Our target was a ferritin-like domain-containing protein from cyanobacteria (Cyanophyceae). The site lay mainly on two neighbouring helices and the loop joining them, with a later helix and the glycine-rich tail close by.

The target sequence: MLENLKIALTEAIEDEYKARATYRLILNKFGAIRPFVNIVESEERHIQALMPLFSKYGIALPEDNWVQRVEVPASVQEACQAGVQAEIKNAQMYQRLLDLTQGYPDVQRVFLNLQSASQNNHLPAFQRGAERRLSSPFPVILGGGTQSDRRGGGHGQGRGCGHKRGR

The starting nanobody: QWQLVESGGGLVQAGGSLRLSCTASGFNLSEYYMAWYRQTAGNEREWVAFISRSGTEYYAKSVKGRFTISRDNAKNTVYLQMNSLKPEDTAVYYCATLGPSDDPYDVDHWGQGTPVTVSS

The two are predicted to dock like this:
């Protein structure tokens, strides 16, 4: 029972560490792009939500060493595609971890919140981004190419790859 | 209503330093991601650095280790400290905010720009 809790908490925080490291590296490569700029802050909050559970149950907190272990996609569109897959896997992971942590309602509440964020907020944001033709933050407009847009117009509290870029 | 005003640009010799300032009016910059971009004639604007609401700093590869972004929320101002300047850093520098838009490339507001010239 406690061994299952250790496994579950460790798998959860390692996945959140991986996501945070990956999104930070994407931002280092491409600049302040959505949805990564907001989702990385969400991953930080998820890590902070998990950490007290380790203390509560006397479980050693794993070190975050993911910055050397993740790869950065070649483009923003590919990064959004990878984000879609990562969030699908994250939600599936939390379903398994909920089954593994029966008897720990405090842990299950945190896992449910994190699963909900993945399914209801992050996944749709990445799906919208993956559907767009994306270029650098300042694309050059070279006849027949994609035109960059410089106005605000969206909502979503910085939550999404919300618009398709025009042509 | 909303304004971003850059200052601190000018002419500097290679190896020198400049500090750019960007002061916001009409909104509280602590609620926004703030960024610096630059542009040379005939080229697209490129991102230089940005700072998140939580204070995490990000830098383009070409400036990492030489430039530092910082924010003073009490003065509603973001800074770009530019050290070890090279002729390649010659550009018009723009302050920008990444507001509530969902578009991954949509910059909510731009400043007017401040020119920087680095002579050899």
């Amino acid at each position: 029972m406690l061994e299952n809790l250790k496994i579950a908490l460790t798998e959860a925080i390692e996945d959140e560490y991986k996501a945070r490291a990956t999104y930070r590296l994407i931002l280092n490569k491409f600049g302040a792009i959505r949805p990564f700029v907001n989702i990385v802050e969400s991953e930080e909050r998820h890590i902070q939500a998990l950490m007290p559970l380790f203390s509560k149950y006397g479980i050693a907190l794993p070190e975050d060493n993911w910055v050397q272990r993740v790869e950065v996609p070649a483009s923003v569109q590919e990064a959004c595609q990878a984000g879609v897959q990562a969030e699908i896997k994250n939600a599936q992971m939390y379903q398994r971890l909920l089954d593994l942590t029966q008897g720990y309602p405090d842990v299950q509440r945190v896992f449910l919140n994190l699963q909900s964020a993945s399914q209801n907020n992050h996944l749709p944001a990445f799906q919208r981004g993956a559907e767009r033709r994306l270029s650098s933050p300042f694309p050059v407009i070279l006849g027949g190419g994609t035109q960059s847009d410089r106005r605000g117009g969206g909502h979503g509290q910085g939550r999404g790859c919300g618009h398709k870029r025009g042509r | 209503q909303w304004q971003l005003v850059e200052s601190g640009g000018g002419l500097v010799q290679a190896g020198g330093s400049l500090r750019l300032s960007c002061t916001a009016s009409g909104f509280n910059l602590s609620e926004y991601y703030m960024a610096w971009y630059r542009q040379t004639a005939g080229n697209e604007r490129e991102w230089v650095a940005f700072i998140s609401r939580s204070g995490t700093e990000y830098y383009a590869k070409s400036v990492k280790g030489r430039f530092t972004i910082s924010r003073d929320n009490a003065k509603n101002t973001v800074y770009l400290q530019m050290n070890s300047l090279k002729p390649e850093d010659t550009a018009v520098y723009y302050c920008a905010t990444l507001g509530p838009s969902d578009d991954p490339y949509d910059v909510d507001h731009w400043g007017q720009g401040t020119p920087v010239t680095v002579s050899s």

The structures and binding outcomes here all came from computation, and none was measured. Numbering runs sequentially along each chain, without an antibody scheme.

At the start, the binder's CDR1 and CDR2 lay along the target between Arg24 and Glu41, while CDR3 reached target Arg34. Each trial altered the best design so far, the incumbent, and was compared with it.

## Trial 1: Positions 54 and 100

Ser54 to Lys in CDR2, with Pro100 to Glu in CDR3, ranked lower. The serine had hydrogen-bonded to target Glu41, while the proline had no consistent partner. The variant could not be placed reliably, so losing that bond or loosening the loop were only possible explanations.

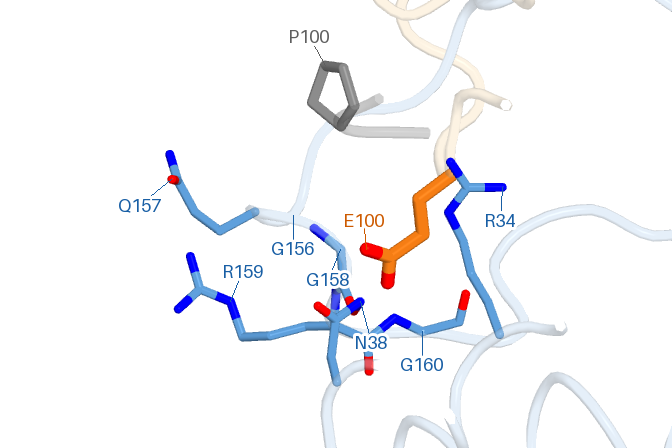
Pro100 to Glu is overlaid on the earlier pose near target Arg34 and Asn38, with the old side chain gray, the new orange and the target blue. The close-ups each come from a single predicted structure, whose polar contacts are dashed; the text counts only contacts that most of the models share.

## Trial 2: Positions 101, 105 and 106

Three CDR3 substitutions, Ser101 to Leu, Tyr105 to Ser and Asp106 to Gln, reduced predicted binding. Ser101 and Asp106 had made backbone hydrogen bonds to target Arg34, and Tyr105 had grazed target Ser136. Perhaps the loop changed shape, but the new pose was too uncertain to tell.

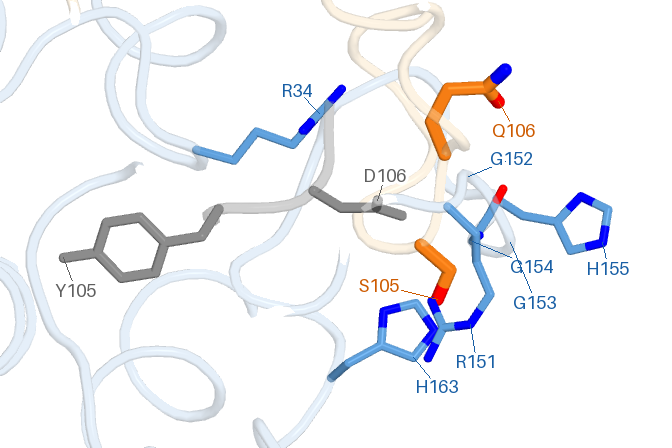
Tyr105 to Ser and Asp106 to Gln are overlaid on the earlier pose near target Arg34 and Arg151.

## Trial 3: Positions 33 and 103

With Tyr33 to Asn in CDR1 and Asp103 to Leu in CDR3, the design was predicted to bind far more weakly. The tyrosine had rested against target Val37, Asn38 and Glu41, hydrogen-bonding to the first two, whereas Asp103 was peripheral. No dependable pose emerged, though small, polar asparagine plausibly suited Val37 poorly.

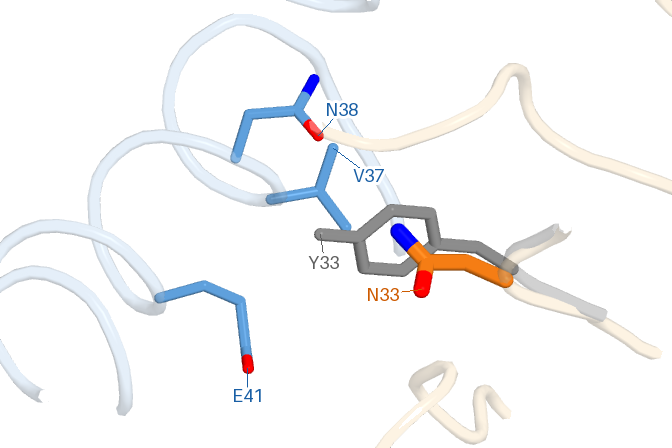
Tyr33 to Asn is overlaid on the earlier pose beside target Val37, Asn38 and Glu41.

## Trial 4: Positions 59 and 102

Tyr59 to Leu in CDR2 and Asp102 to Tyr in CDR3 ranked far lower. Tyr59 had only brushed target Asn28, and Asp102 had leaned on target Gly162. Those modest contacts did not explain the drop, and the variant had no reliable placement.

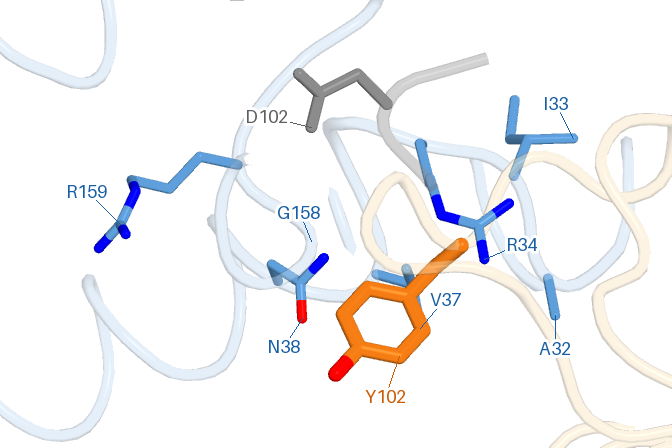
Asp102 to Tyr is overlaid on the earlier pose near target Arg34, Val37 and Asn38.

## Trial 5: Positions 33 and 98

Tyr33 to Val, with Leu98 to Ile in CDR3, greatly improved the modelled interface. Valine gave up the tyrosine's hydrogen bonds but kept a nonpolar contact with target Val37. Isoleucine only skimmed target Ala32, where leucine had rested.

The binder shifted: its Ser54 released target Glu41, while its Arg53 engaged both Glu41 and Asn38. A smaller residue at 33 may have allowed this, though neither substitution was tested alone. Both were carried forward.

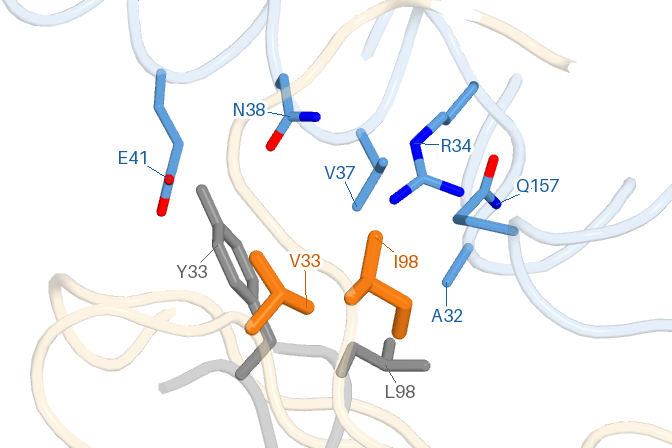
Tyr33 to Val and Leu98 to Ile appear with target Ala32, Val37, Asn38 and Glu41.

## Trial 6: Positions 58 and 106

Predicted binding was essentially unchanged by Tyr58 to Phe in CDR2 and Asp106 to Glu. The ring still lay against target Arg24 and Leu27, though no longer Asn28, suggesting its hydroxyl was dispensable. Glu106 gained a backbone hydrogen bond to target Arg34, while a framework contact with target Phe138 disappeared. The incumbent stayed.

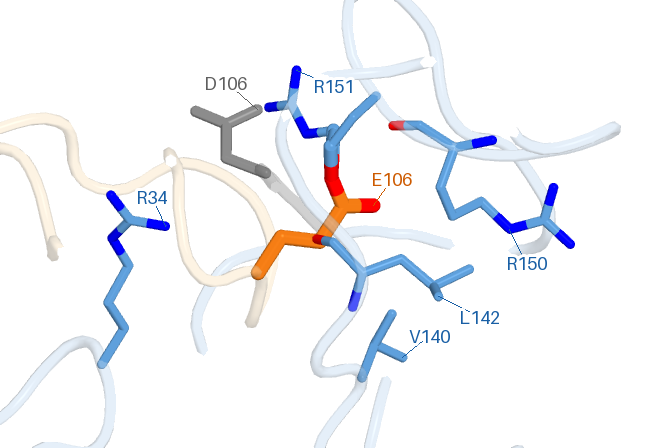
Asp106 to Glu appears near target Arg34, with the old binder laid onto the new pose.

## Trial 7: Positions 58 and 105

Tyr58 to Phe, now with Tyr105 to Thr, ranked about level and was not kept. Phenylalanine again held target Arg24 and Leu27. Threonine lost the hydrogen bond and packing that the incumbent's Tyr105 made with target Arg132, so these apparently mattered little.

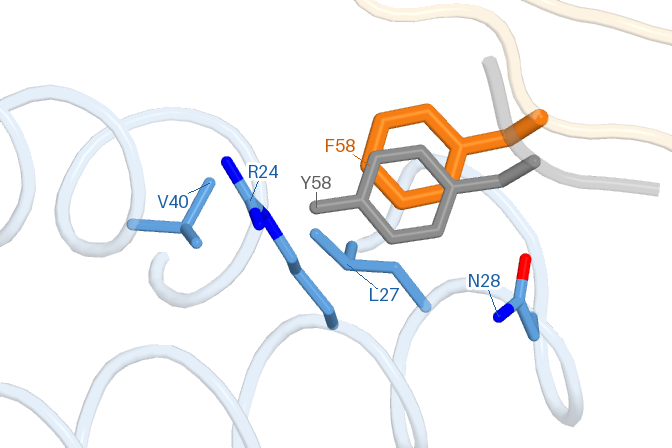
Tyr58 to Phe is shown against target Arg24, Leu27 and Asn28.

## Trial 8: Positions 50 and 53

After Phe50 to Ile and Arg53 to Lys, both in CDR2, the modelled interface deteriorated sharply. Isoleucine still met target Gly31 and Ala32 but lost the ring's reach to Leu27 and Val37. Lysine, although still positive, kept neither the salt bridge to target Glu41 nor the hydrogen bond to Asn38, and sat near the like charge of target Arg45. Either change could have been costly.

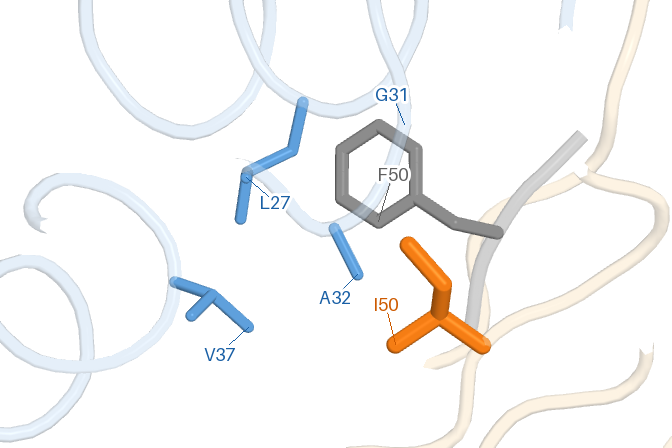
Phe50 to Ile is shown with target Leu27, Gly31, Ala32 and Val37.

## Trial 9: Positions 53, 106 and 107

A variant with Arg53 to Tyr, Asp106 to Glu and Val107 to Lys was predicted to bind more weakly. Tyrosine lay against target Glu41 but had no charge to pair with it. In CDR3, Glu106 stayed marginal, and lysine lost valine's nonpolar contact with target Ile141. A new salt bridge from binder Asp102 to target Arg128 evidently did not compensate.

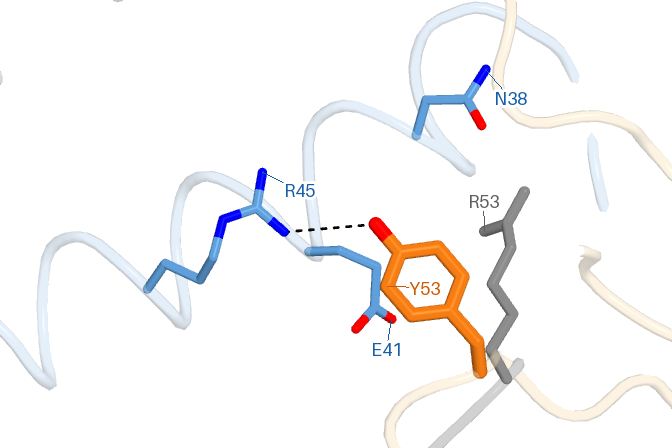
Arg53 to Tyr appears beside target Asn38, Glu41 and Arg45.

## Trial 10: Positions 101, 105 and 107

Ser101 to Thr, Tyr105 to Ala and Val107 to Leu together ranked lower. Threonine preserved the backbone bonds to target Arg34 and Asn38, but alanine lost target Arg132 and leucine lost target Ile141. Since trial 7 had tolerated losing Tyr105, position 107 was a reasonable, if unproven, suspect.

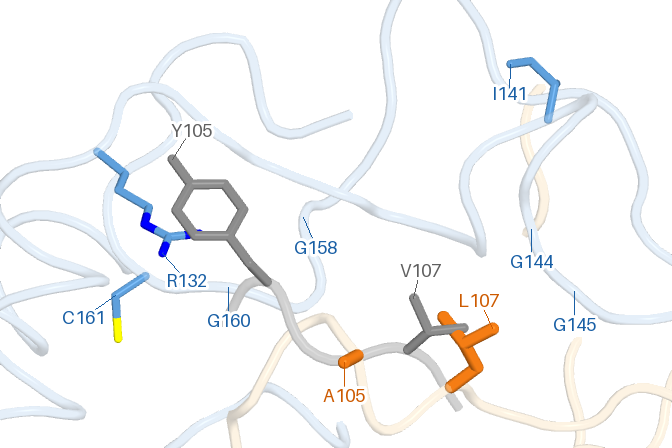
Val107 to Leu and Tyr105 to Ala are shown with target Arg132 and Ile141.

## Trial 11: Positions 53 and 106

Pairing Arg53 to Lys with Asp106 to Trp greatly reduced predicted binding. Lysine found no steady partner, and tryptophan merely brushed target Arg34 and the tail. Binder Gly99 and Pro100 also lost backbone bonds to target Asn38. Arginine's broad guanidinium group seemed to offer something that charge alone could not.

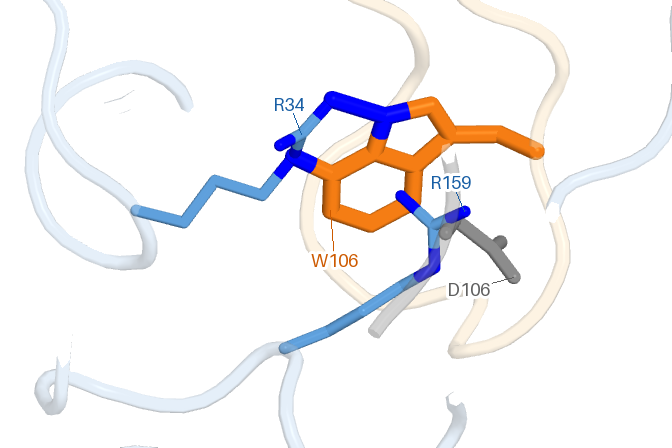
Asp106 to Trp appears near target Arg34 and Arg159, with the old binder laid onto the new pose.

## Trial 12: Positions 52, 58 and 106

Ser52 to Asn in CDR2, Tyr58 to Ile and Asp106 to Ser ranked far lower. Ser52 had hydrogen-bonded to target Glu41, and Tyr58 had covered target Arg24, Leu27 and Asn28. Removing that flat ring may have hurt, but no trustworthy pose was available to show it.

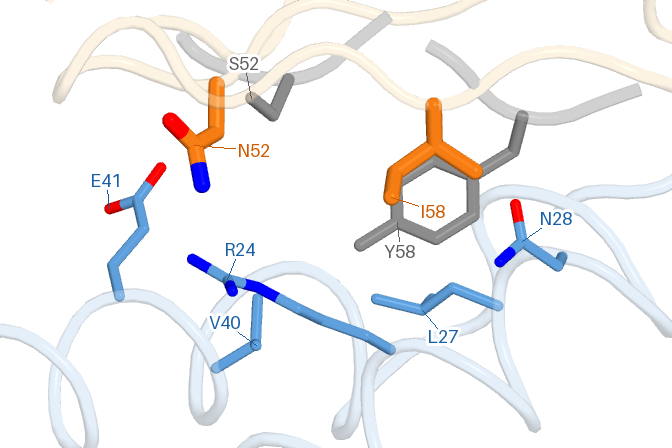
Tyr58 to Ile and Ser52 to Asn are shown with target Arg24, Leu27 and Glu41.

## Trial 13: Positions 52, 58 and 106 again

With Ser52 to Leu, Tyr58 to Phe and Asp106 to Glu, the design was predicted to bind more tightly. Leucine traded serine's hydrogen bond for packing against target Glu41, which gained a backbone bond from binder Ser54. Phe58 kept the tyrosine's contacts, Glu106 made a backbone bond to target Arg34, and binder Asp102 paired with target Arg128.

The substitutions at 58 and 106 had been neutral together in trial 6, so leucine appeared to make the difference, perhaps by covering the carbon stem of Glu41. All three entered the incumbent.

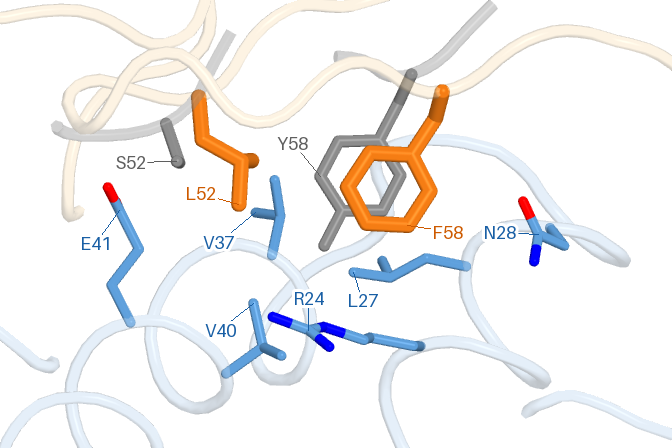
Tyr58 to Phe and Ser52 to Leu are shown with target Arg24, Leu27 and Glu41.

## Trial 14: Positions 53 and 106

Arg53 to Thr and Glu106 to Tyr reduced predicted binding. Threonine still hydrogen-bonded to target Glu41, but lacked the salt bridge and the bond to Asn38. Binder positions 106 and 101 both lost backbone bonds to target Arg34, so the cost may have come from either loop.

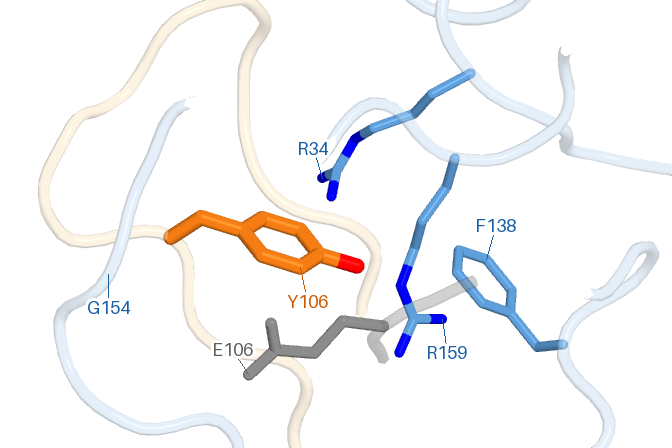
Glu106 to Tyr appears near target Arg34 and Arg159, with the old binder laid onto the new pose.

## Trial 15: Positions 104 and 105

Following Pro104 to Gln and Tyr105 to Thr in CDR3, the modelled interface improved. Proline had rested against target Arg34 and Arg132, whereas glutamine made a backbone bond to Arg34. Threonine exchanged packing against target Pro139 for glancing contacts. Meanwhile, binder Asp102 left target Arg128 to settle against Pro35 and hydrogen-bond to Asn38. Removing proline's constraint may have let the loop fit better, but the substitutions came together, and both were kept.

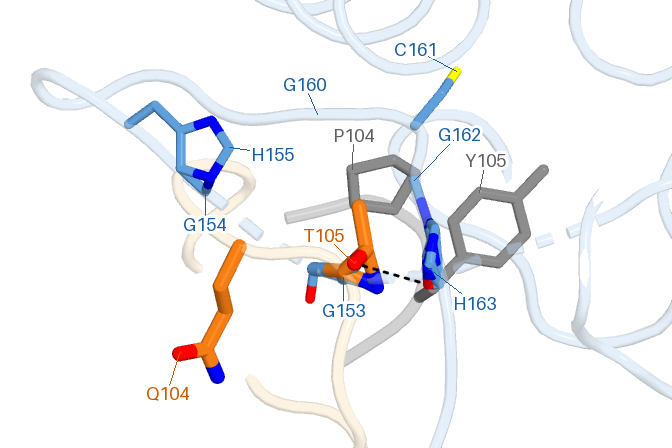
Tyr105 to Thr and Pro104 to Gln appear near target Gly160 and Cys161, with the old binder laid onto the new pose.

## Trial 16: Positions 50 and 108

Phe50 to Tyr, with Asp108 to Leu in CDR3, ranked far lower. Tyrosine hydrogen-bonded to the target backbone at Leu27, Gly31 and Ala32, but no longer packed against Leu27, and framework Trp47 slipped off target Asn28 and Phe30. Leucine removed a salt bridge to target Arg34. These losses presumably outweighed the new bonds.

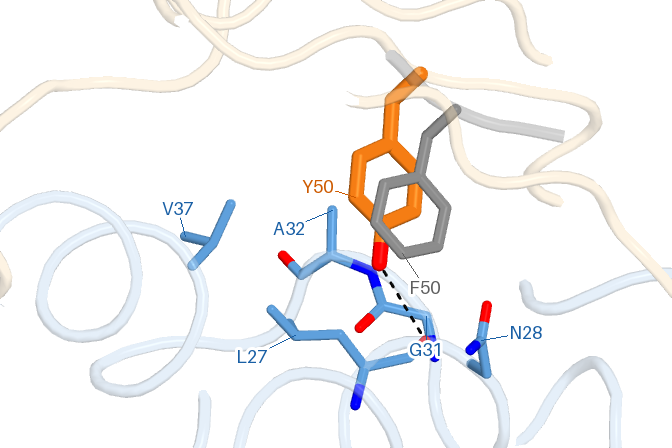
Phe50 to Tyr is shown beside target Leu27, Gly31 and Ala32.

## Trial 17: Positions 104 and 105

Gln104 to Ser and Thr105 to Glu left predicted binding about the same. Serine kept the backbone bond to target Arg34, and glutamate added salt bridges to target Arg132 and Arg133. The contacts did not explain the lack of gain, although exposed salt bridges often contribute little. The incumbent stayed.

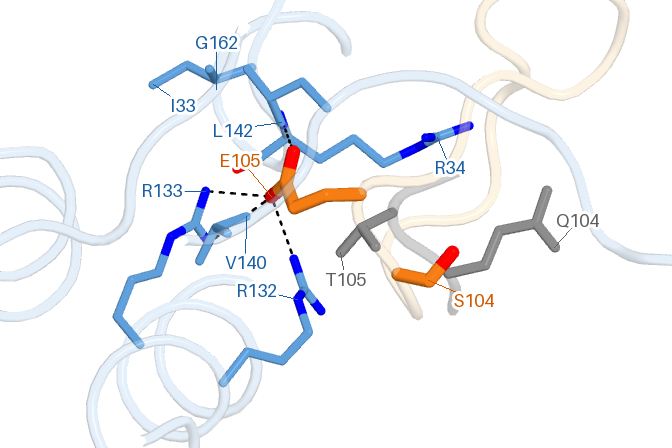
Thr105 to Glu and Gln104 to Ser appear with target Arg34, Arg132 and Arg133.

## What the predictions favored

The best design came from trial 15 and ranked far above the start, with a confidently predicted interface. It carried Tyr33 to Val, Ser52 to Leu, Tyr58 to Phe, Leu98 to Ile, Pro104 to Gln, Tyr105 to Thr and Asp106 to Glu.

Its sequence: QWQLVESGGGLVQAGGSLRLSCTASGFNLSEYVMAWYRQTAGNEREWVAFILRSGTEFYAKSVKGRFTISRDNAKNTVYLQMNSLKPEDTAVYYCATIGPSDDQTEVDHWGQGTPVTVSS

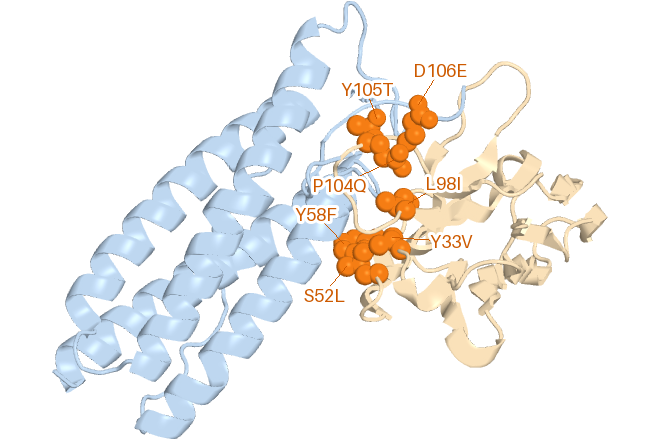
The final complex shows the target in pale blue and the binder in pale orange, with substituted side chains as orange spheres.

So what did this target want? Along its stretch from Arg24 to Ala32, the predictions favored an aromatic surface, supplied by binder Trp47, Phe50 and Phe58. Around target Val37, Asn38 and Glu41, they favored a compact nonpolar residue at binder position 33, leucine at 52 and arginine at 53. In CDR3, they favored a backbone able to hydrogen-bond to target Arg34 and Asn38, with acidic side chains at 102, 103 and 108 meeting target Asn38, Arg128 and Arg34, respectively. Positions 104 and 105 were more forgiving.

The warnings all came from combined substitutions, so individual blame remained uncertain. Still, every variant that replaced binder Arg53, Phe50, Val107 or Asp108, or removed the ring at 58, ranked lower. The predictions favored leaving those features alone, even when the replacement looked as conservative as lysine for arginine.